Reading an antibody interface with a Eucalyptus MADS-box protein

The target was a MADS-box domain-containing protein from Eucalyptus grandis, possibly one domain of it: MGRGKIVIRRIDNTTSRQVTFSKRRNGLLKKARELAILCDAEVGVVIFSSTGKLYDFASSSMSKVIERYDKLKEETDQSASPMAELKVLSTLPIF

The starting binder was an antibody Fv: VH: QVQLVQSGAEVKKPGASVKVSCKASGYSFSKSLIHWVRQAPGQGLEWMGTIRLKLGSTNYAQKFQGRVSMTRDTSTSTVYMELSSLRYEDTAVYYCARINPVIIDGIVIISLTKMEYWGQGTLVTVSS VL: QSVLTQPASVSGSPGQSITISCTGTSSDILSDSDVSWYQQHPGKAPKLMIYENSKRSSGVSSRFSGSKSGNTASLTISGLQAEDEADYYCFSYLSNNRQVFGGGTKLTVL

Co-folded model of the target and the binder:
Amino acid sequence: MGRGKIVIRRIDNTTSRQVTFSKRRNGLLKKARELAILCDAEVGVVIFSSTGKLYDFASSSMSKVIERYDKLKEETDQSASPMAELKVLSTLPIF
Amino acid sequence: QVQLVQSGAEVKKPGASVKVSCKASGYSFSKSLIHWVRQAPGQGLEWMGTIRLKLGSTNYAQKFQGRVSMTRDTSTSTVYMELSSLRYEDTAVYYCARINPVIIDGIVIISLTKMEYWGQGTLVTVSS
Amino acid sequence: QSVLTQPASVSGSPGQSITISCTGTSSDILSDSDVSWYQQHPGKAPKLMIYENSKRSSGVSSRFSGSKSGNTASLTISGLQAEDEADYYCFSYLSNNRQVFGGGTKLTVL
């Protein structure tokens, strides 16, 4: 029974891709909201669409989610090689 | 009403820096996204970069990487664009332009090309 | 040189319809990306006319319409009037976070 799995591939038809994006985006953001409320989780989701839209959601605020993540990275960097961790920090842009 | 008021015209020498301010009035300053756009005399519009005001995060056009810095001061509702190592070809009118987000069910939605509000422009002249 | 190509100039007589095109220099540039259109009169800041390919900005006349088909976006102005004489720019957000204006089109009303 190794068959029946859905193959995930890039959708080539632009209209179908945009319709699928909207449906999958809505489902993802619904799950993120539910996870935050039901499980008291700190959640942040950021989506950039191919059409030039930004969607974001945060259980508290995106600023707080990002700040909490950045604070943890700073603590990790101080306990690890500065050169390697500096590369990681410099390559994690906030959009 | 949303208004964007920019600092006055400046004359700079090659190699200097310039810092243009853009002061927003009206509601929801911290939720906005600001583009900076320039226009050399007789030329078209050129996108320079973007700052998201709440996070302070930036995205610069590759042409300006290393020379441009965009910052904000939320206490004064002001955004700044600083361009360093000025050249004669940097002579232009510099605009700030604002995009307002739409919030639906706690989701922030930004149409990244929808520059609805524009500052009056700031002429920067680079001259010996 | 922009990756969005516009004609340098377009002209029309009052009452006519004209169309300004915005085409990606490679066939996939605008296939997904939404296009906005800006009008600029001499000495003034640009004004948003159309966003998301075909949506009019608040207060923009219904004489202005936009469309996008494949790699080409179009701005159409019907019932051409003297005040429509201006420069027009398309603008798009590309998939690699690159945001770009077209080269601009000077519209002359004869």

Binder residues carry H: for the heavy chain or L: for the light chain, and target residues have no prefix. Numbering is sequential along each chain and follows no antibody scheme. Every structure and binding outcome here was computed, not measured.

The site centred on target strands running from F48 to F57, with a turn at S50 and T51 and helices nearby. In CDR-H3, H:V108, H:I110 and H:L112 made backbone hydrogen bonds with D56, L54 and G52, much as an added strand would. H:I107 lay against L29 and H:I109 against Y55. In CDR-H2, H:R52 formed a salt bridge with D56, and H:L55 rested on M62 and S63. The light chain gathered around the turn, with salt bridges from L:D32 to R17 and from L:E52 to K53. This design was the current lead until a variant bettered it.

The predicted effect of H:L55N/H:L112V on binding, judged against the starting design, was a large reduction. H:L55 had covered M62 and S63, and H:L112 had lain against F48 and G52. The variant could not be placed reliably, so its contacts were unknown. A polar asparagine and a shorter valine could each have cost nonpolar packing.

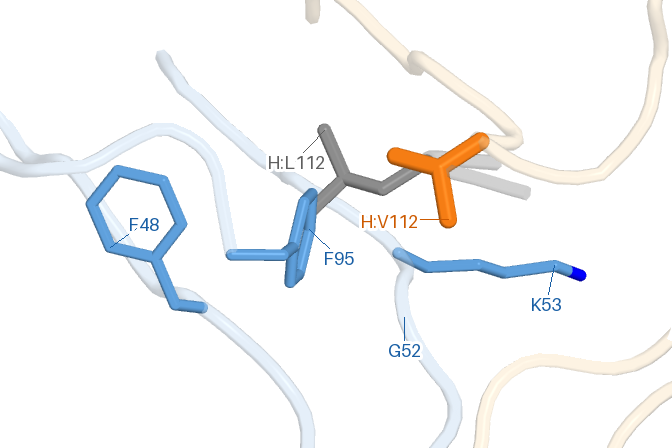
H:L112V is shown with target F48, G52, K53 and F95, with the old side chain gray, the new one orange and target residues blue. Throughout, dashed lines are the polar contacts of just the one model drawn; the text follows the consensus of the predictions, so the two can differ.

H:R52N was expected to weaken the complex. The arginine had stretched across L54 to pair with D56, and asparagine has neither its reach nor its charge. The variant's position on the target was uncertain, however, so losing arginine could not be distinguished from a poor fit of asparagine itself.

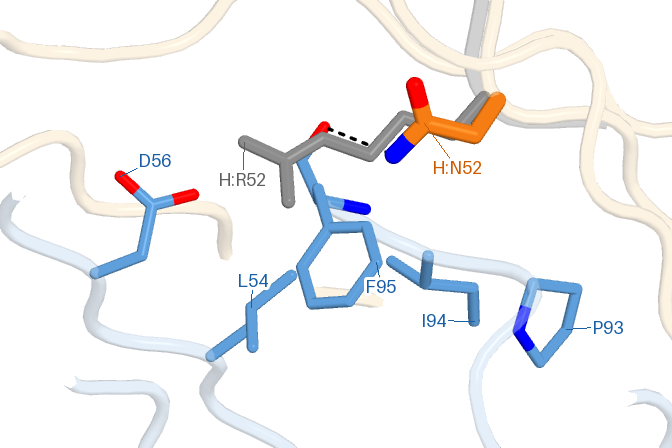
H:R52N is shown with target L54, D56, P93, I94 and F95.

With H:G106V/H:V108L/L:D32S/L:D34S in place, modelled binding was far weaker than for the current lead. H:G106 had skirted D56 and F57, H:V108 had bonded to the backbone of D56, and L:D34 to that of T51. L:D32 had engaged R17, Q18 and S50. No dependable complex emerged. Removing the charge opposite R17 was one plausible cost and restricting a flexible glycine another, but neither was isolated.

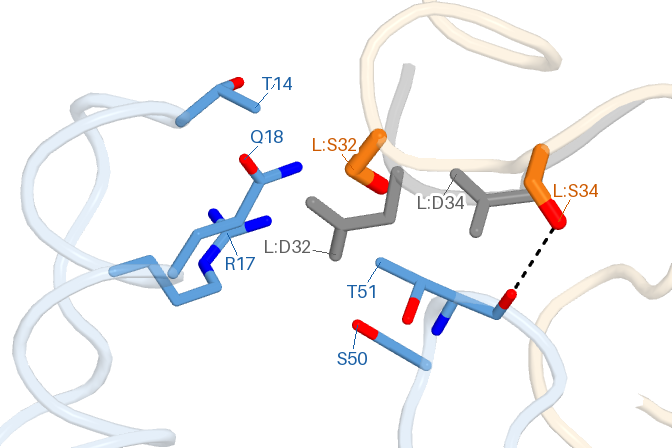
L:D32S and L:D34S are shown with target T14, R17, Q18, S50 and T51.

Under H:K54S, predicted affinity went up. This CDR-H2 residue only grazed S63, whether lysine or serine, and elsewhere L:D32 lost its hydrogen bond to Q18. The contacts did not explain the gain. The variant became the current lead, and H:K54S was carried forward.

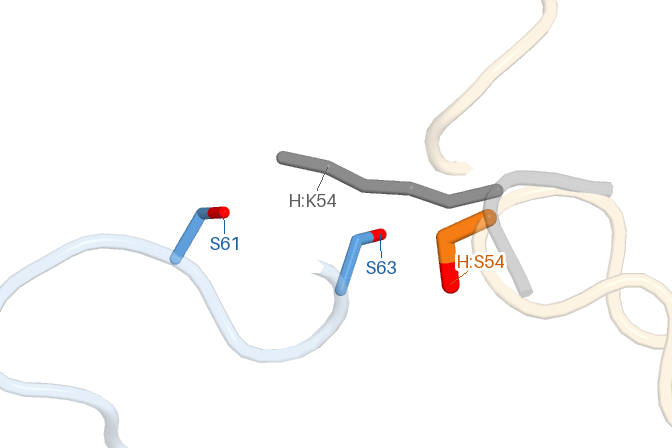
H:K54S is shown with target S61 and S63.

The computed effect of H:I107P/H:I110P was a large reduction in binding. H:I107 had touched the helix at L29, while H:I110 had both leaned on L54 and bonded to its backbone. Proline lacks an amide hydrogen and fits poorly into a strand, so it probably disrupted the pairing of CDR-H3, although there was no trustworthy structure to confirm this.

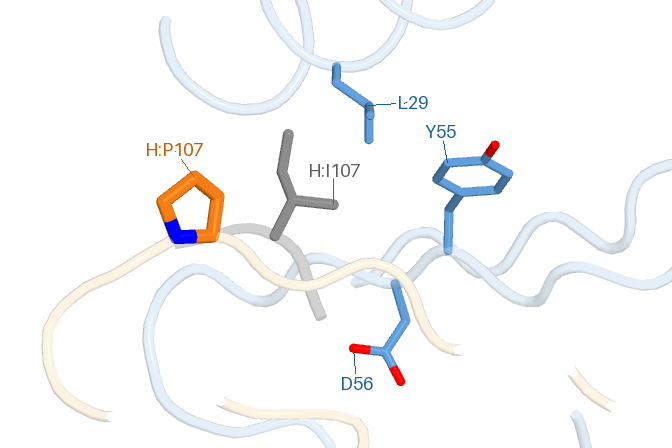
H:I107P, overlaid on the earlier design's pose, is shown with target L29, Y55 and D56.

H:I107V/L:N97L was expected to strengthen the complex. The smaller valine kept the contact with L29. In CDR-L3, L:N97 had hardly reached F48, whereas leucine settled against it. Covering an aromatic ring with a nonpolar side chain was a reasonable explanation, though the mutations were not tested separately. Both joined H:K54S in the current lead.

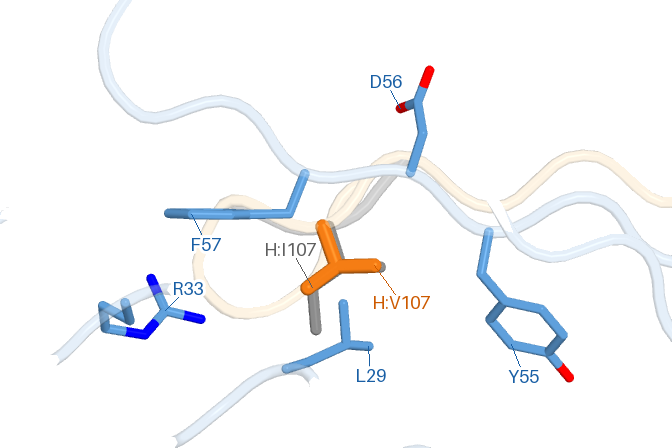
H:I107V is shown with target L29, R33, Y55, D56 and F57.

With H:R52H/H:I109Y in place, predicted binding was far weaker than for the current lead. Histidine lost the salt bridge to D56 and scarcely met L54. The tyrosine kept the contact with Y55 and extended to K53, which also gained a salt bridge from L:D34. The lost arginine contacts, the extra bulk in CDR-H3, or both may have outweighed these additions.

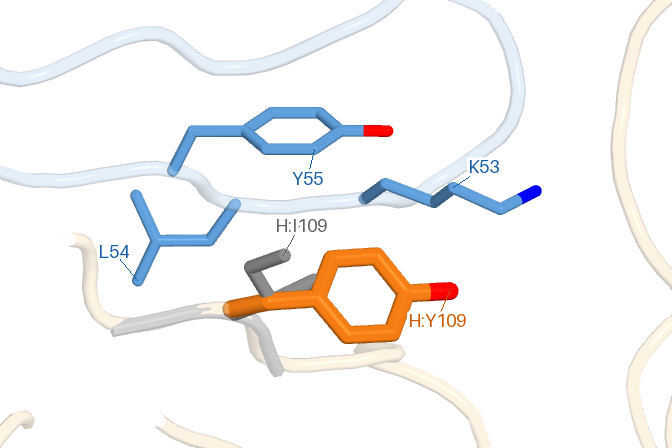
H:I109Y is shown with target K53, L54 and Y55.

Under H:R52V/L:L97M, predicted affinity held about steady, and the current lead was kept. Methionine lay on F48 as leucine had. Valine gave up the D56 salt bridge and only brushed L54, while H:L55 slipped off S63. The salt bridge therefore seemed dispensable in this setting. Valine may have suited the position better than asparagine or histidine, or methionine may have offset a loss.

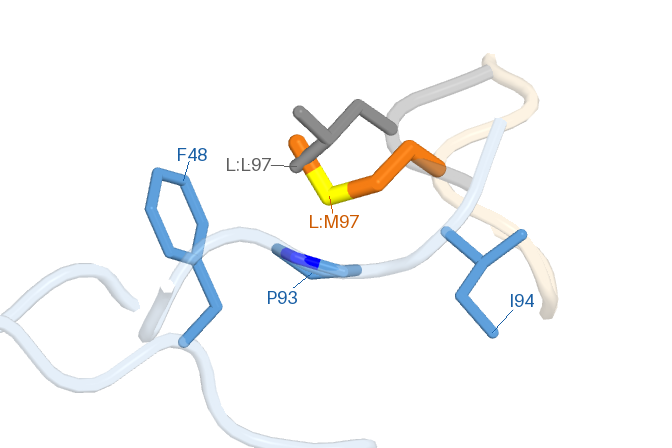
L:L97M is shown with target F48, P93 and I94.

The modelled effect of H:I109R/H:L112F/L:S31G/L:D34T was a large reduction in binding. In the current lead, H:I109 rested on Y55, H:L112 and L:D34 held G52 and T51, and L:S31 was at the fringe of T14. The variant had no clear binding arrangement. An arginine near K53 might have been unfavorable, but no single mutation could be blamed.

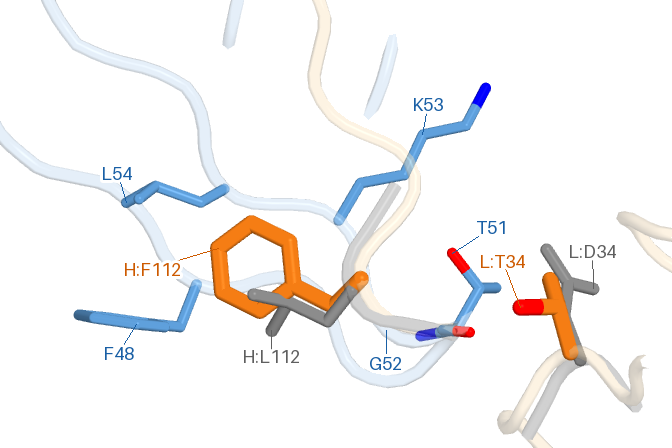
H:L112F and L:D34T, overlaid on the earlier design's pose, are shown with target F48, T51, G52, K53 and L54.

H:L112N was expected to weaken the complex greatly. Leucine had pressed against G52 and paired with it backbone to backbone. Asparagine still made a hydrogen bond to G52 but lost the packing. Elsewhere, L:D34 traded its backbone pairing with T51 for another hydrogen bond, L:D32 and H:L55 lost packing on S50 and S63, and H:I109 reached K53. These spreading changes suggested that a nonpolar side chain here helped seat both chains.

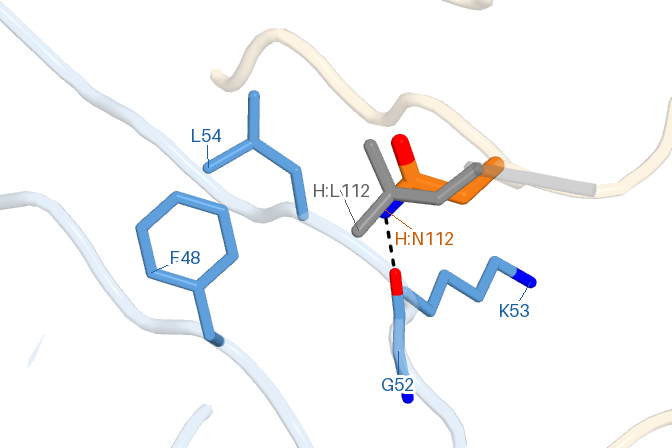
H:L112N is shown with target F48, G52, K53 and L54.

With L:D32R in place, computed binding was far weaker than for the current lead. This CDR-L1 aspartate had paired with R17 and both touched and hydrogen bonded to S50. Arginine lost those contacts and brought a positive charge close to R10 and R17. Replacing attraction with repulsion was the likely cause.

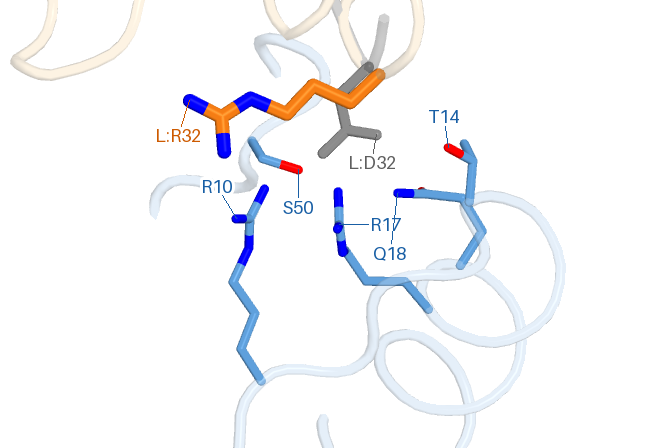
L:D32R is shown with target R10, T14, R17, Q18 and S50.

Under H:V108N, predicted affinity stayed about level, and the mutation was not kept. The backbone bond to D56 survived, and asparagine added a hydrogen bond to the same residue. H:R52 gained contact with F95, while H:D105 lost its backbone hydrogen bond to R33. A new polar bond often yields little, because its partners must give up bonds to water.

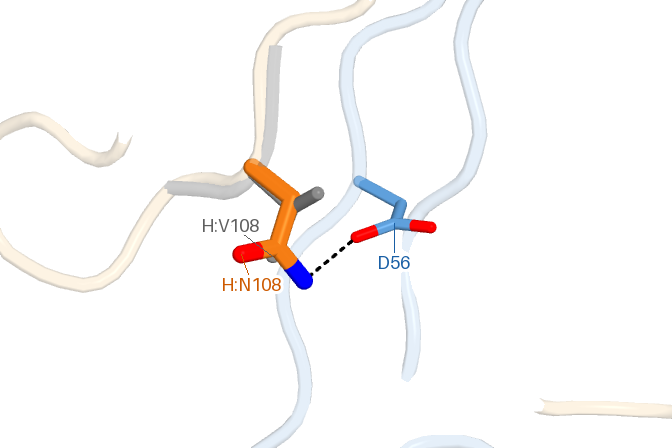
H:V108N is shown with target D56.

The predicted effect of H:G106R/H:I110L was roughly neutral, leaving the current lead in place. Where glycine had made only glancing contact, arginine lay on F57 and bonded to the backbone of S59, but the bond from H:D105 to R33 was lost. Leucine preserved both the packing and the backbone bond at L54, as might be expected of a conservative exchange.

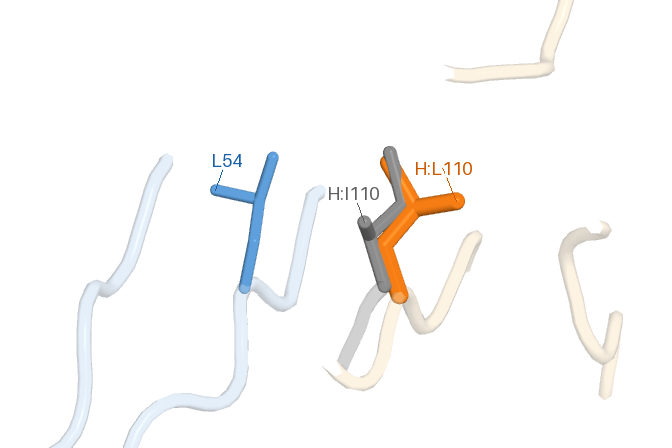
H:I110L is shown with target L54.

H:S54E/H:L55A/L:D32G/L:Y93L was expected to weaken the complex. Glutamate gained packing and hydrogen bonds at M62 and S63 but sat near the like charge of D56. Alanine surrendered the leucine's hold on M62, S63 and I66, and glycine lost the bonds to R17 and S50. L:L93 touched G52 as tyrosine had. The losses and repulsion apparently outweighed the gains, which included contacts from H:T50, H:R52 and H:N59 to F95.

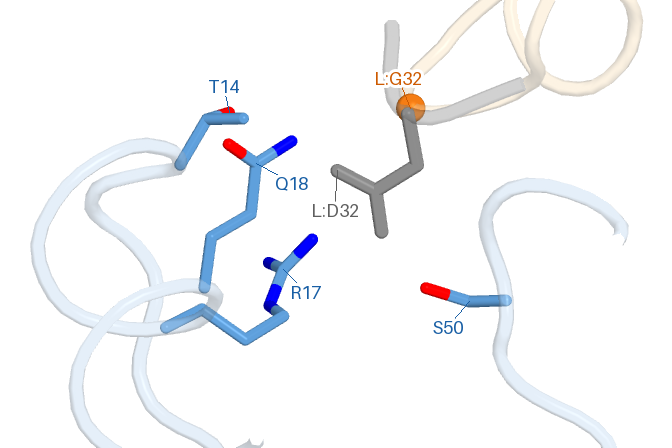
L:D32G is shown with target T14, R17, Q18 and S50.

With H:L55Q/H:I110G in place, modelled binding was far weaker than for the current lead. H:L55 had covered M62, S63 and I66, and H:I110 had paired with L54. The new contacts could not be established. Glutamine may have suited the largely nonpolar helix patch poorly, and glycine may have made the CDR-H3 strand too flexible.

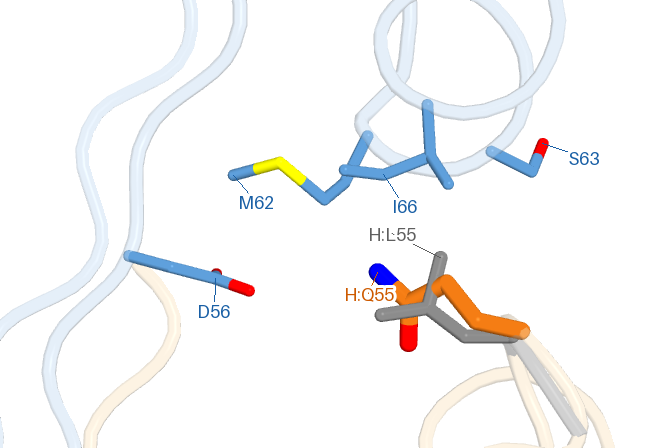
H:L55Q, overlaid on the earlier design's pose, is shown with target D56, M62, S63 and I66.

Under H:I110N/H:L112F/L:S33A/L:D34Y, predicted affinity went up, and all four mutations entered the current lead. H:F112 kept the leucine's hold on G52 and spread onto F48, K53, L54 and F95. H:N110 lost packing on L54 but retained the backbone bond. L:Y34 kept its contacts with T51 and added K53, while L:A33, like the serine, only skimmed the turn. H:R52 and H:S57 gained F95, H:S111 gained K53, and H:D105 lost its bond to R33. Broader aromatic packing plausibly helped, but no mutation was isolated, and H:L112F had earlier appeared in a variant predicted to bind far more weakly.

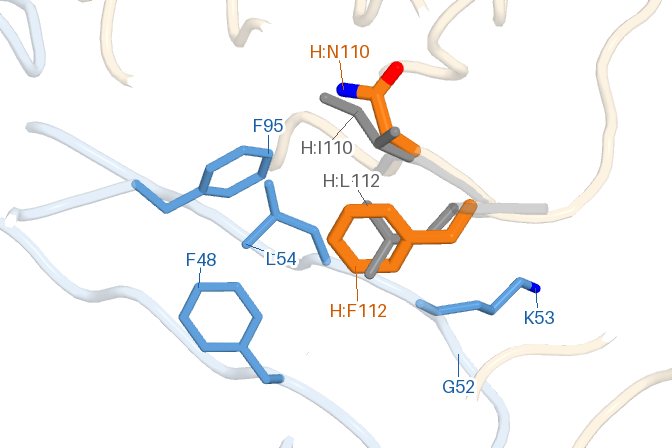
H:L112F and H:I110N are shown with target F48, G52, K53, L54 and F95.

The best design overall thus carried H:K54S/H:I107V/H:I110N/H:L112F/L:S33A/L:D34Y/L:N97L. It was predicted to bind far better than the start, with moderate confidence in the modelled interface.

Its sequence was: VH: QVQLVQSGAEVKKPGASVKVSCKASGYSFSKSLIHWVRQAPGQGLEWMGTIRLSLGSTNYAQKFQGRVSMTRDTSTSTVYMELSSLRYEDTAVYYCARINPVIIDGVVINSFTKMEYWGQGTLVTVSS VL: QSVLTQPASVSGSPGQSITISCTGTSSDILSDAYVSWYQQHPGKAPKLMIYENSKRSSGVSSRFSGSKSGNTASLTISGLQAEDEADYYCFSYLSNLRQVFGGGTKLTVL

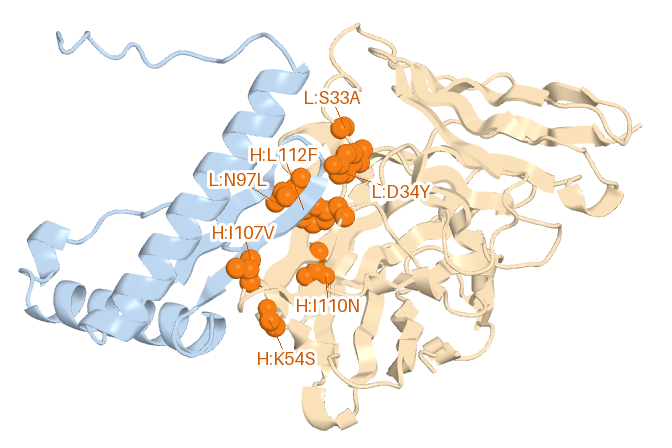
The whole final complex is shown with the target pale blue, the binder pale orange and side chains that differ from the start as orange spheres.

Taken together, the predictions favored a CDR-H3 that paired its backbone with D56, L54 and G52 through H:108, H:110 and H:112. Asparagine was tolerated at H:108 and, among other changes, at H:110, with the pairing intact. H:112 appeared to need a large nonpolar side chain, leucine or phenylalanine. Around this strand, the favored designs placed nonpolar residues at H:55 against M62 and I66, H:107 against L29, H:109 against Y55 and L:97 against F48. The best also had a small serine at H:54, tyrosine at L:34 over T51 and K53, and heavy-chain packing around F95.

Among charges, the predictions most clearly favored aspartate at L:32, facing R17. Arginine at H:52 opposite D56 was a sound default, though valine matched it in one combination. The clearest things to avoid were a positive charge at L:32 and asparagine at H:112 or H:52. On the weaker evidence of combined mutations, the predictions also disfavored proline or glycine in the pairing strand, tyrosine or arginine at H:109, and small or polar residues at H:55.